A tyrosine stands out on one helix of the actinomycete HTH-type transcriptional regulator HmrR, at a site that also includes leucines, arginines and threonines. HmrR is the target here, and the binder is a helical miniprotein of 67 residues.

Target sequence: MRIGEMVRRTGVAERLLRYYEEQGLLAPERLPSGYRVYDEQDVETVRRIRTLLAAGLTTDTIARVLPCVRDEGERLVPVCADLVAELRRERERITRAIDDLQASRGMLDTVIEAGPRPAPARAPAARAGGRPD

Starting binder sequence: SQAEADNLAFDAAEELIKKMKKKKKKGGGDDDDDKEATKIKDFFLMLAMRSQGNVEALKEQISRIVN

All structures and outcomes here are computed predictions, untested by experiment. Each design is made from the best design so far and compared with it, and every substitution is in the binder.

Q: On the binder's first helix, Asp6 touches target Leu16 and forms a salt bridge with target Arg50. On its second, Leu45 rests against target Leu16 and Tyr19. Is changing aspartate 6 to alanine and leucine 45 to tryptophan likely to harm binding?

A: Yes, predicted binding is far worse, with no reliable placement of the binder. Alanine cannot form the salt bridge and tryptophan may be too bulky, so either could be responsible.

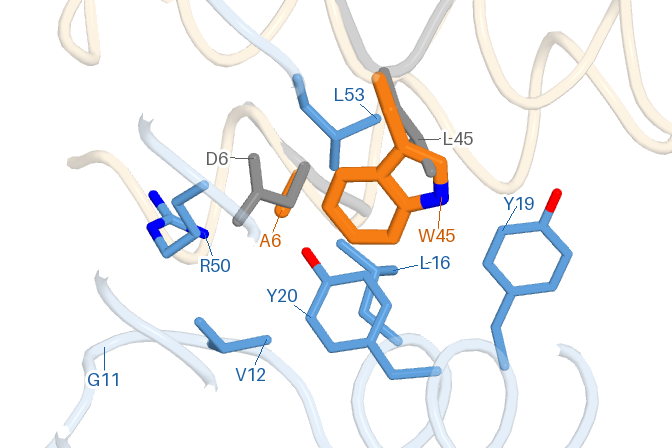
Aspartate 6 to alanine and leucine 45 to tryptophan, overlaid on the earlier pose near target Leu16, Tyr19 and Arg50, with old side chains gray, new ones orange and target residues blue. Each close-up shows one of several predicted models, with close polar atoms joined by dashes; the text follows the consensus of the predictions, so the two can differ.

Q: Binder Ala3, on the first helix, grazes target Gly11, while binder Thr38, on the second, brushes target Tyr19, Gln23 and Thr59. After changing alanine 3 to methionine and threonine 38 to alanine, how does binding compare?

A: It is predicted to be far better, and both substitutions are carried forward. Met3 lies against target Gly11 and Ala13, and the backbone of Ala38 hydrogen-bonds to target Tyr19. Methionine's reach may help cover the target loop, while the smaller alanine may let the tyrosine approach the backbone. Their contributions cannot be separated.

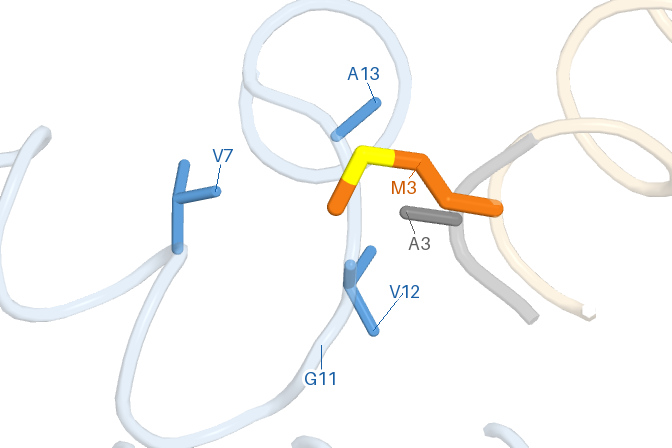
Alanine 3 to methionine, beside target Val7, Gly11, Val12 and Ala13.

Q: Binder Asp6 still meets target Leu16 and Arg50, and binder Leu45 meets target Leu16 and Tyr19. With aspartate 6 to glutamate and leucine 45 to phenylalanine, is binding stronger or weaker?

A: Much weaker in the prediction, which finds no convincing complex. Glutamate keeps the charge and phenylalanine stays hydrophobic, but both are larger, suggesting that fit matters at one or both positions.

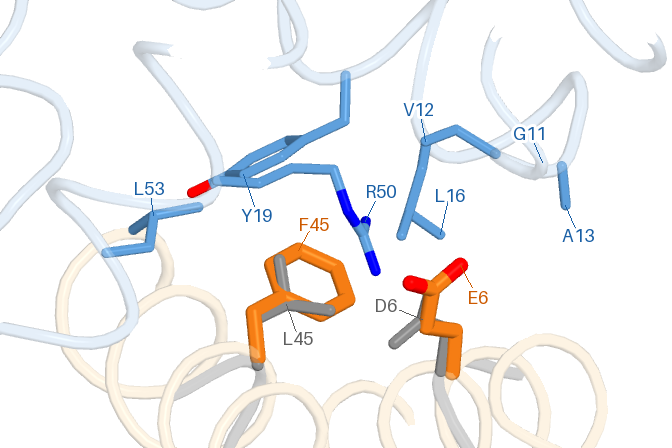
Aspartate 6 to glutamate and leucine 45 to phenylalanine, overlaid on the earlier pose near target Leu16, Tyr19 and Arg50.

Q: On the binder's second helix, Lys41 leans on target Tyr19. Its neighbour Asp42 hydrogen-bonds to target Tyr19 and to both the side chain and backbone of Thr59, also touching target Leu53 and Thr58. Would lysine 41 to arginine and aspartate 42 to glutamate improve the binder?

A: Probably not; it looks far worse, and its position becomes uncertain. Both charges survive, but glutamate's extra carbon could misalign the hydrogen bonds, or arginine's broad tip could crowd the tyrosine.

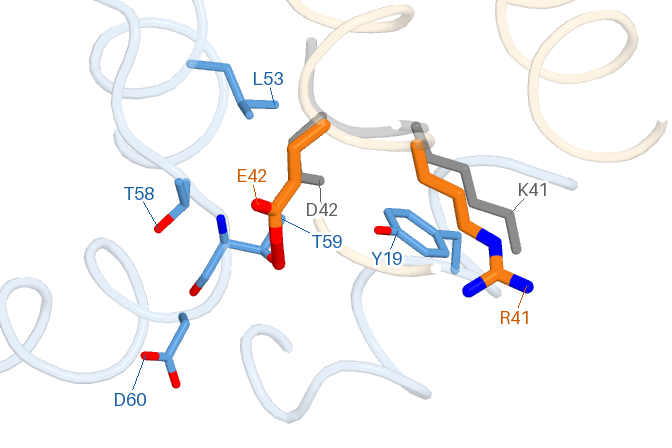
Lysine 41 to arginine and aspartate 42 to glutamate, near target Tyr19, Thr58 and Thr59.

Q: Binder Asp11 forms a salt bridge with target Arg15, and binder Leu45 sits against target Leu16 and Tyr19. Does a design with aspartate 11 to asparagine and leucine 45 to tyrosine gain or lose affinity?

A: It loses a great deal of predicted affinity, and no dependable arrangement emerges. Asparagine removes a charge, while tyrosine, like the other aromatics tried at 45, may overfill the space.

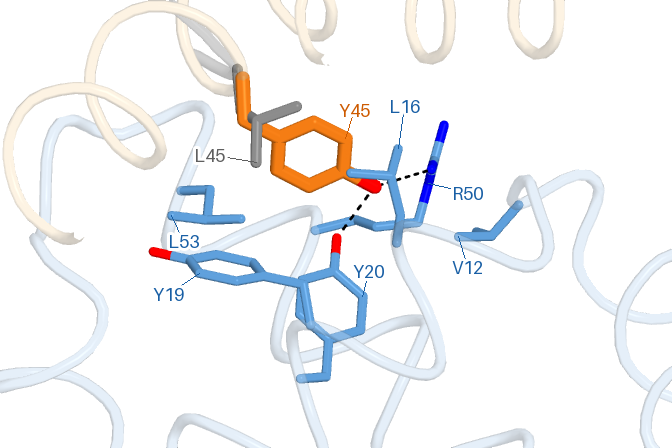
Leucine 45 to tyrosine, among target Leu16, Tyr19, Tyr20 and Leu53.

Q: Binder Asp42 hydrogen-bonds to target Tyr19 and Thr59, and Met49, two turns along the same helix, contacts target Arg50, Leu53 and Ala54. Aspartate 42 to methionine with methionine 49 to aspartate: good idea or bad for binding?

A: Bad; computed binding drops sharply, leaving no trustworthy contacts. The swap probably mismatches both spots, removing hydrogen-bonding oxygens from a polar one and putting a charge against a largely nonpolar one.

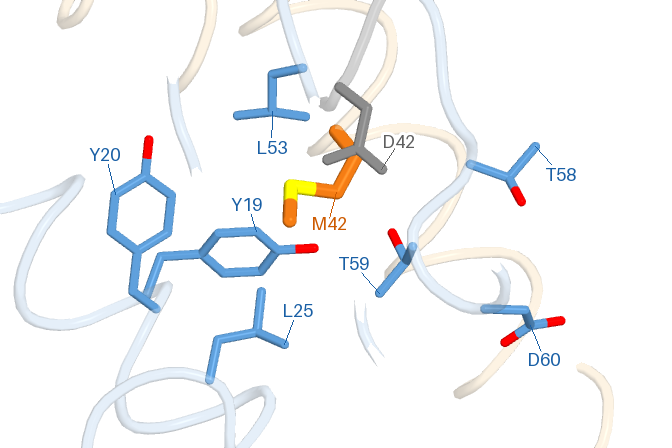
Aspartate 42 to methionine, near target Tyr19, Leu53 and Thr59.

Q: Binder Phe10, on the first helix, lies across target Arg15, Leu16 and Tyr19, while binder Asp42 links target Tyr19 and Thr59. Are phenylalanine 10 to leucine and aspartate 42 to asparagine likely to be harmful?

A: Yes, the predicted loss is large, and the binder has no clear seat. Leucine offers less surface than the ring, and asparagine replaces a hydrogen-bond acceptor with a donor while dropping the charge. Either might loosen the grip around the tyrosine.

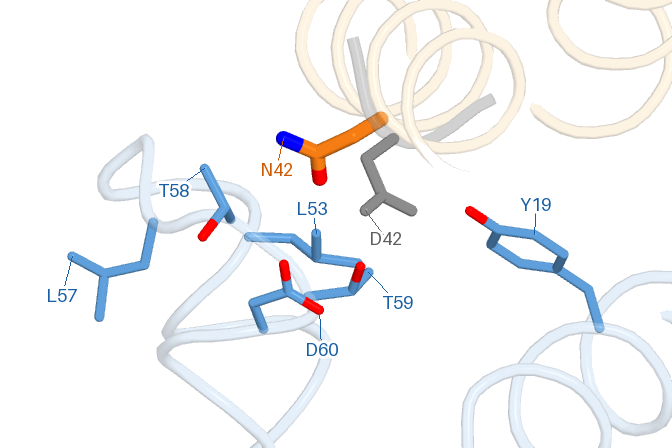
Aspartate 42 to asparagine, near target Tyr19, Thr58 and Thr59.

Q: Binder Met3 covers target Gly11 and Ala13, and binder Ala38 bonds through its backbone to target Tyr19. Following methionine 3 to serine and alanine 38 to phenylalanine, how does the binder compare with the best design so far?

A: It is expected to bind far worse, and its orientation is unresolved. Serine may be too short to cover the loop, and phenylalanine may keep the tyrosine from the backbone.

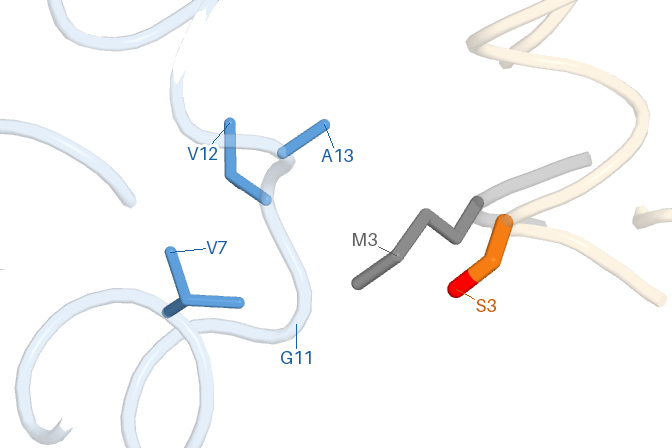
Methionine 3 to serine, overlaid on the earlier pose beside target Gly11 and Ala13.

Q: Binder Asp6 pairs with target Arg50, while the binder's own Arg50, on its second helix, hydrogen-bonds to the backbone of target Ala54. Which word fits binding after aspartate 6 to phenylalanine and arginine 50 to lysine: stronger or weaker?

A: Weaker, by a wide predicted margin, with no credible bound structure. Phenylalanine gives up the salt bridge, and the shorter lysine may reach the target backbone less easily.

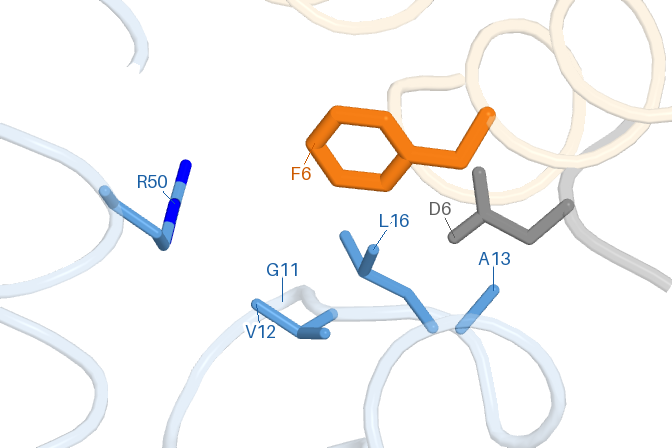
Aspartate 6 to phenylalanine, near target Leu16 and Arg50.

Q: Binder Asp6 contacts target Leu16 and Arg50, and binder Phe10 spans target Arg15, Leu16 and Tyr19. Would aspartate 6 to serine and phenylalanine 10 to aspartate make the binder better?

A: Probably not; it looks much worse and cannot be placed reliably. An acid near target Arg15 might seem attractive, but it apparently cannot make up for losing both the ring and the charge at 6.

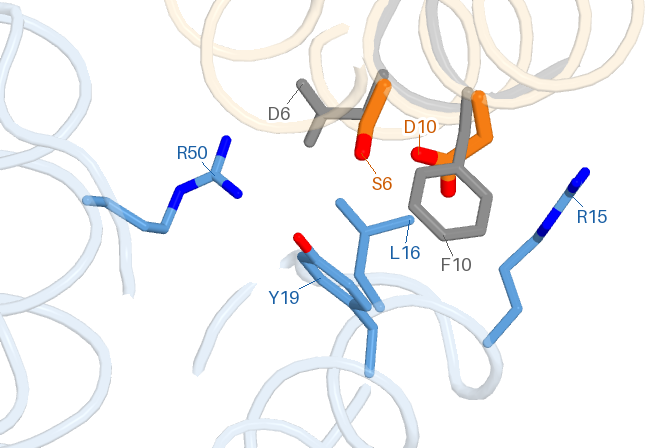
Aspartate 6 to serine and phenylalanine 10 to aspartate, overlaid on the earlier pose near target Arg15, Leu16, Tyr19 and Arg50.

Q: Binder Met3 rests on target Gly11 and Ala13, and binder Arg50 bonds to the backbone of target Ala54. Is affinity gained or lost with methionine 3 to leucine and arginine 50 to glutamate?

A: Predicted affinity falls steeply. Leu3 still finds partners in target Val7, Val12 and Ala13, but Glu50 makes no lasting contact, and binder Met46 loses its hold on target Leu53, Ala54 and Gly56. Glutamate cannot donate arginine's hydrogen bond, which may release this end of the second helix, though leucine could share the blame.

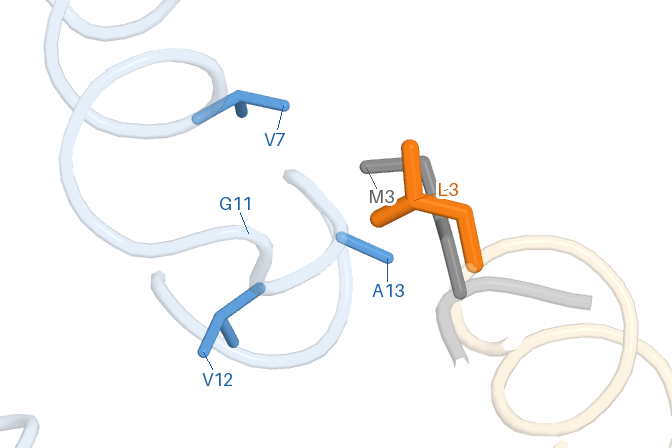
Methionine 3 to leucine, beside target Val7, Gly11, Val12 and Ala13.

Q: Binder Ile17, on the first helix, has no consistent target contact, while binder Met49 touches target Arg50, Leu53 and Ala54. Isoleucine 17 to valine with methionine 49 to isoleucine: good idea or bad?

A: Good; predicted affinity rises, and both substitutions are kept. Ile49 touches the same three residues and Val17 stays out of the interface, so the contacts do not explain the gain. The less flexible isoleucine might fit more snugly, or valine might adjust the binder's own packing.

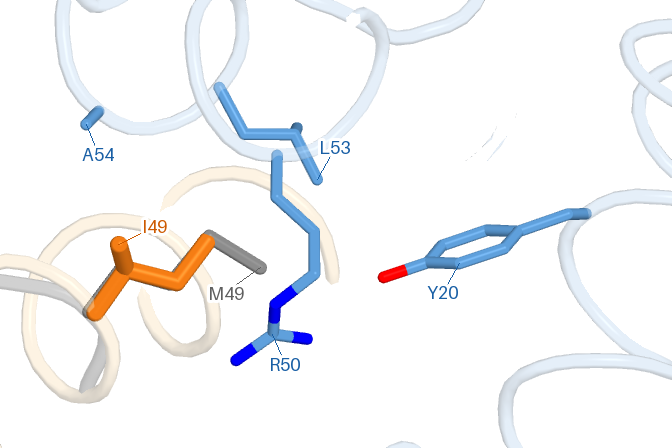
Methionine 49 to isoleucine, near target Arg50, Leu53 and Ala54.

Q: The binder hydrogen-bonds to target Tyr19 through both the Ala38 backbone and Asp42, which also holds target Thr59. Are alanine 38 to proline and aspartate 42 to asparagine likely to hurt binding?

A: Yes, severely, according to a prediction that settles on no firm arrangement. Proline can distort a helix and asparagine is a weaker acceptor than aspartate, so both links to the tyrosine may suffer.

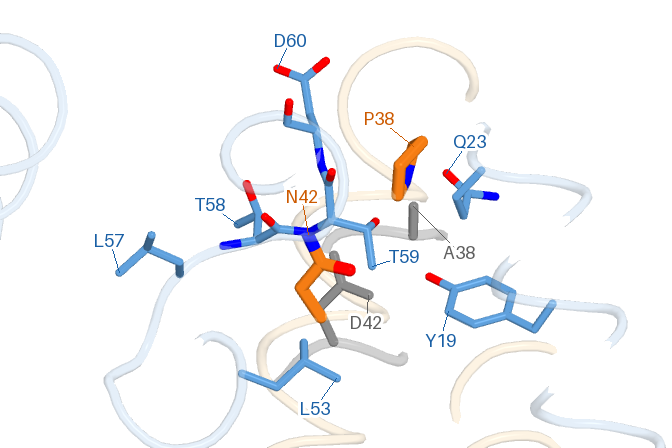
Alanine 38 to proline and aspartate 42 to asparagine, overlaid on the earlier pose near target Tyr19, Gln23 and Thr59.

Q: Binder Asn7, on the first helix, only skims target Ala13 and Arg15, and binder Asp31, on the second, has no regular target partner. How does binding compare after asparagine 7 to leucine and aspartate 31 to glutamate?

A: It is modelled as far worse, without a well-defined complex. The sparse contacts of the original residues do not account for so large a loss.

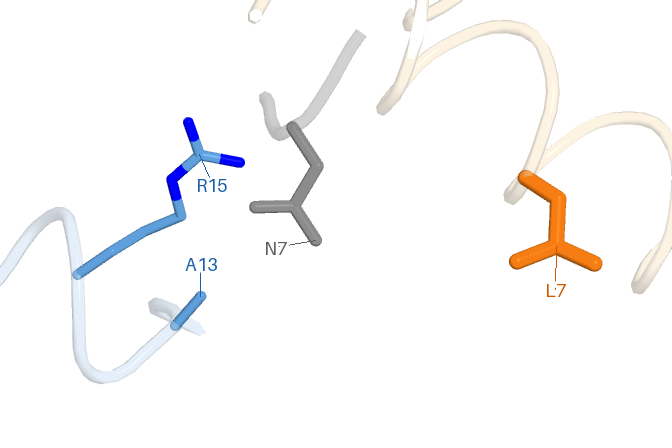
Asparagine 7 to leucine, overlaid on the earlier pose beside target Ala13 and Arg15.

Q: Binder Asn7 lightly touches target Ala13 and Arg15, while Ser63, on the binder's third helix, lies outside the interface. With asparagine 7 to leucine and serine 63 to alanine, is binding stronger or weaker?

A: Much weaker, as computed, and the placement is again doubtful. Leu7 is common to both designs, making it the likelier cause, although it is never tried alone. This edge of the interface may prefer a small polar residue.

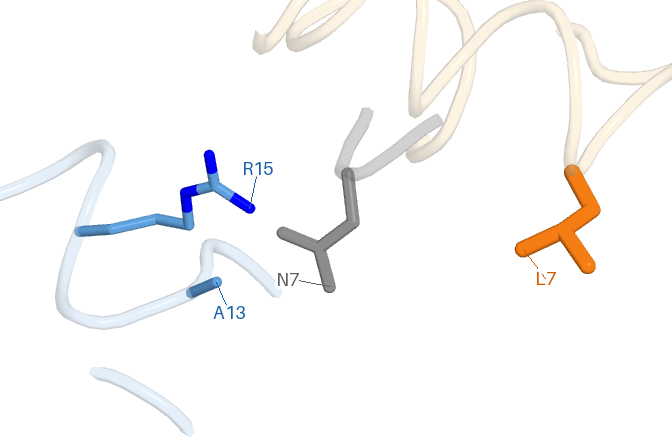
Target Ala13 and Arg15 with asparagine 7 to leucine, overlaid on the earlier pose.

Q: Binder Asp11 forms a salt bridge with target Arg15, and binder Met46, on the second helix, lies over target Leu53, Ala54 and Gly56. Would aspartate 11 to alanine and methionine 46 to phenylalanine help?

A: Probably not; the design looks worse, though less drastically. Ala11 only grazes target Arg15, and Phe46 keeps target Ala54 and Gly56 but loses Leu53. Binder Asp42 also leaves that leucine, and binder Arg50 loses its bond to the target backbone. The rigid ring may shift the helix, and the missing salt bridge may add to the cost.

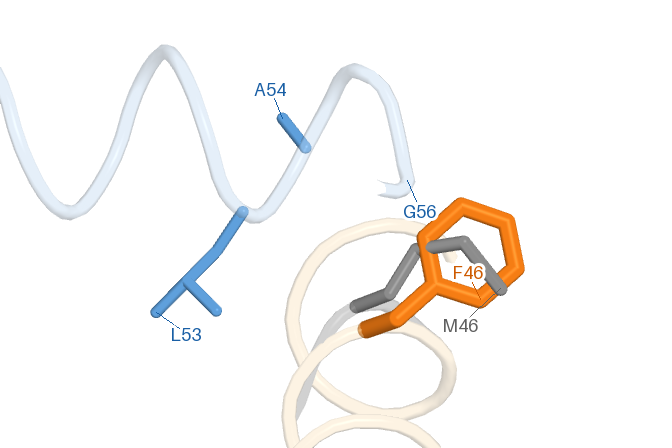
Methionine 46 to phenylalanine, near target Leu53, Ala54 and Gly56.

Q: Binder Glu14, on the first helix, makes another salt bridge to target Arg15, and binder Leu45 nestles against target Leu16 and Tyr19. Do glutamate 14 to phenylalanine and leucine 45 to glutamine raise or lower affinity?

A: They greatly lower expected affinity, and the contacts become uncertain. One removes a charge pair, and the other puts a polar amide on a hydrophobic surface. Position 45 may therefore need leucine's nonpolar character as well as its size.

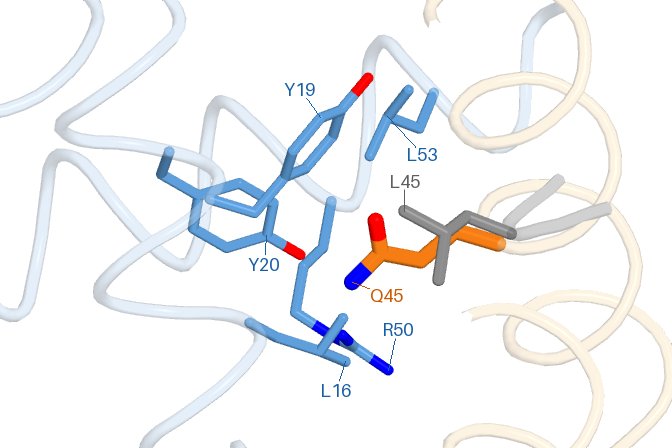
Leucine 45 to glutamine, overlaid on the earlier pose near target Leu16, Tyr19 and Leu53.

Q: Binder Asp6 pairs with target Arg50, which binder Ile49 also touches along with target Leu53 and Ala54. Aspartate 6 to lysine with isoleucine 49 to valine: good or bad for binding?

A: Bad; predicted binding drops heavily, with no secure docking position. Lysine would likely repel the target arginine, and valine, one carbon smaller, may leave a gap.

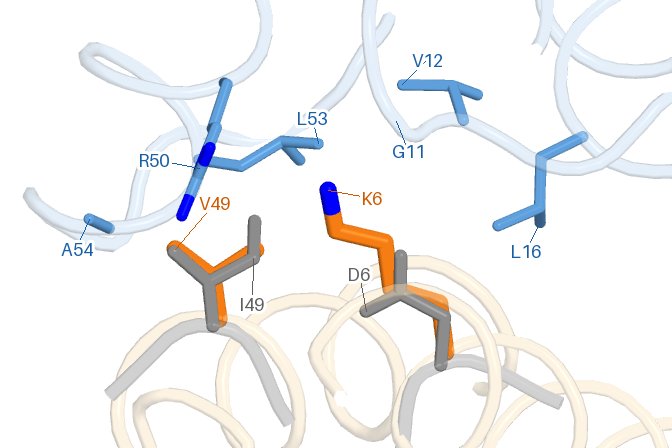
Aspartate 6 to lysine and isoleucine 49 to valine, near target Leu16, Arg50, Leu53 and Ala54.

The best design overall combines alanine 3 to methionine, isoleucine 17 to valine, threonine 38 to alanine and methionine 49 to isoleucine. It is predicted to bind far better than the starting design, with a confidently modelled interface.

Final binder sequence: SQMEADNLAFDAAEELVKKMKKKKKKGGGDDDDDKEAAKIKDFFLMLAIRSQGNVEALKEQISRIVN

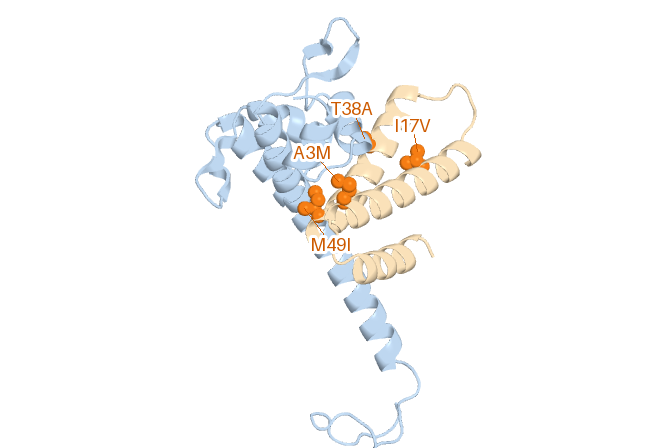
The whole final complex, with the target pale blue, the binder pale orange and side chains that differ from the start as orange spheres.

The predictions favor a binder that surrounds target Tyr19 and Leu16. It uses an aromatic Phe10, a medium-sized aliphatic Leu45 and the long side chain of Lys41, while the backbone of a small Ala38 and the short acid Asp42 hydrogen-bond to the tyrosine. Binder Asp42 also holds target Thr59. Acids on the first helix meet the target's arginines, with Asp6 facing target Arg50, and Asp11 and Glu14 facing target Arg15.

Around that centre, they favor nonpolar binder side chains: Met3 on the loop at target Gly11 and Ala13, and Met46 and Ile49 over target Leu53 and Ala54. Binder Arg50 adds a hydrogen bond to the target backbone.

Because substitutions come in pairs, each single preference is an inference. With that caution, the predictions favor avoiding aromatic or polar residues at binder position 45, leucine at 7, a large ring or proline at 38, acids at 10, 49 or 50, and replacements for Asp6 or Asp42, even one as similar as glutamate.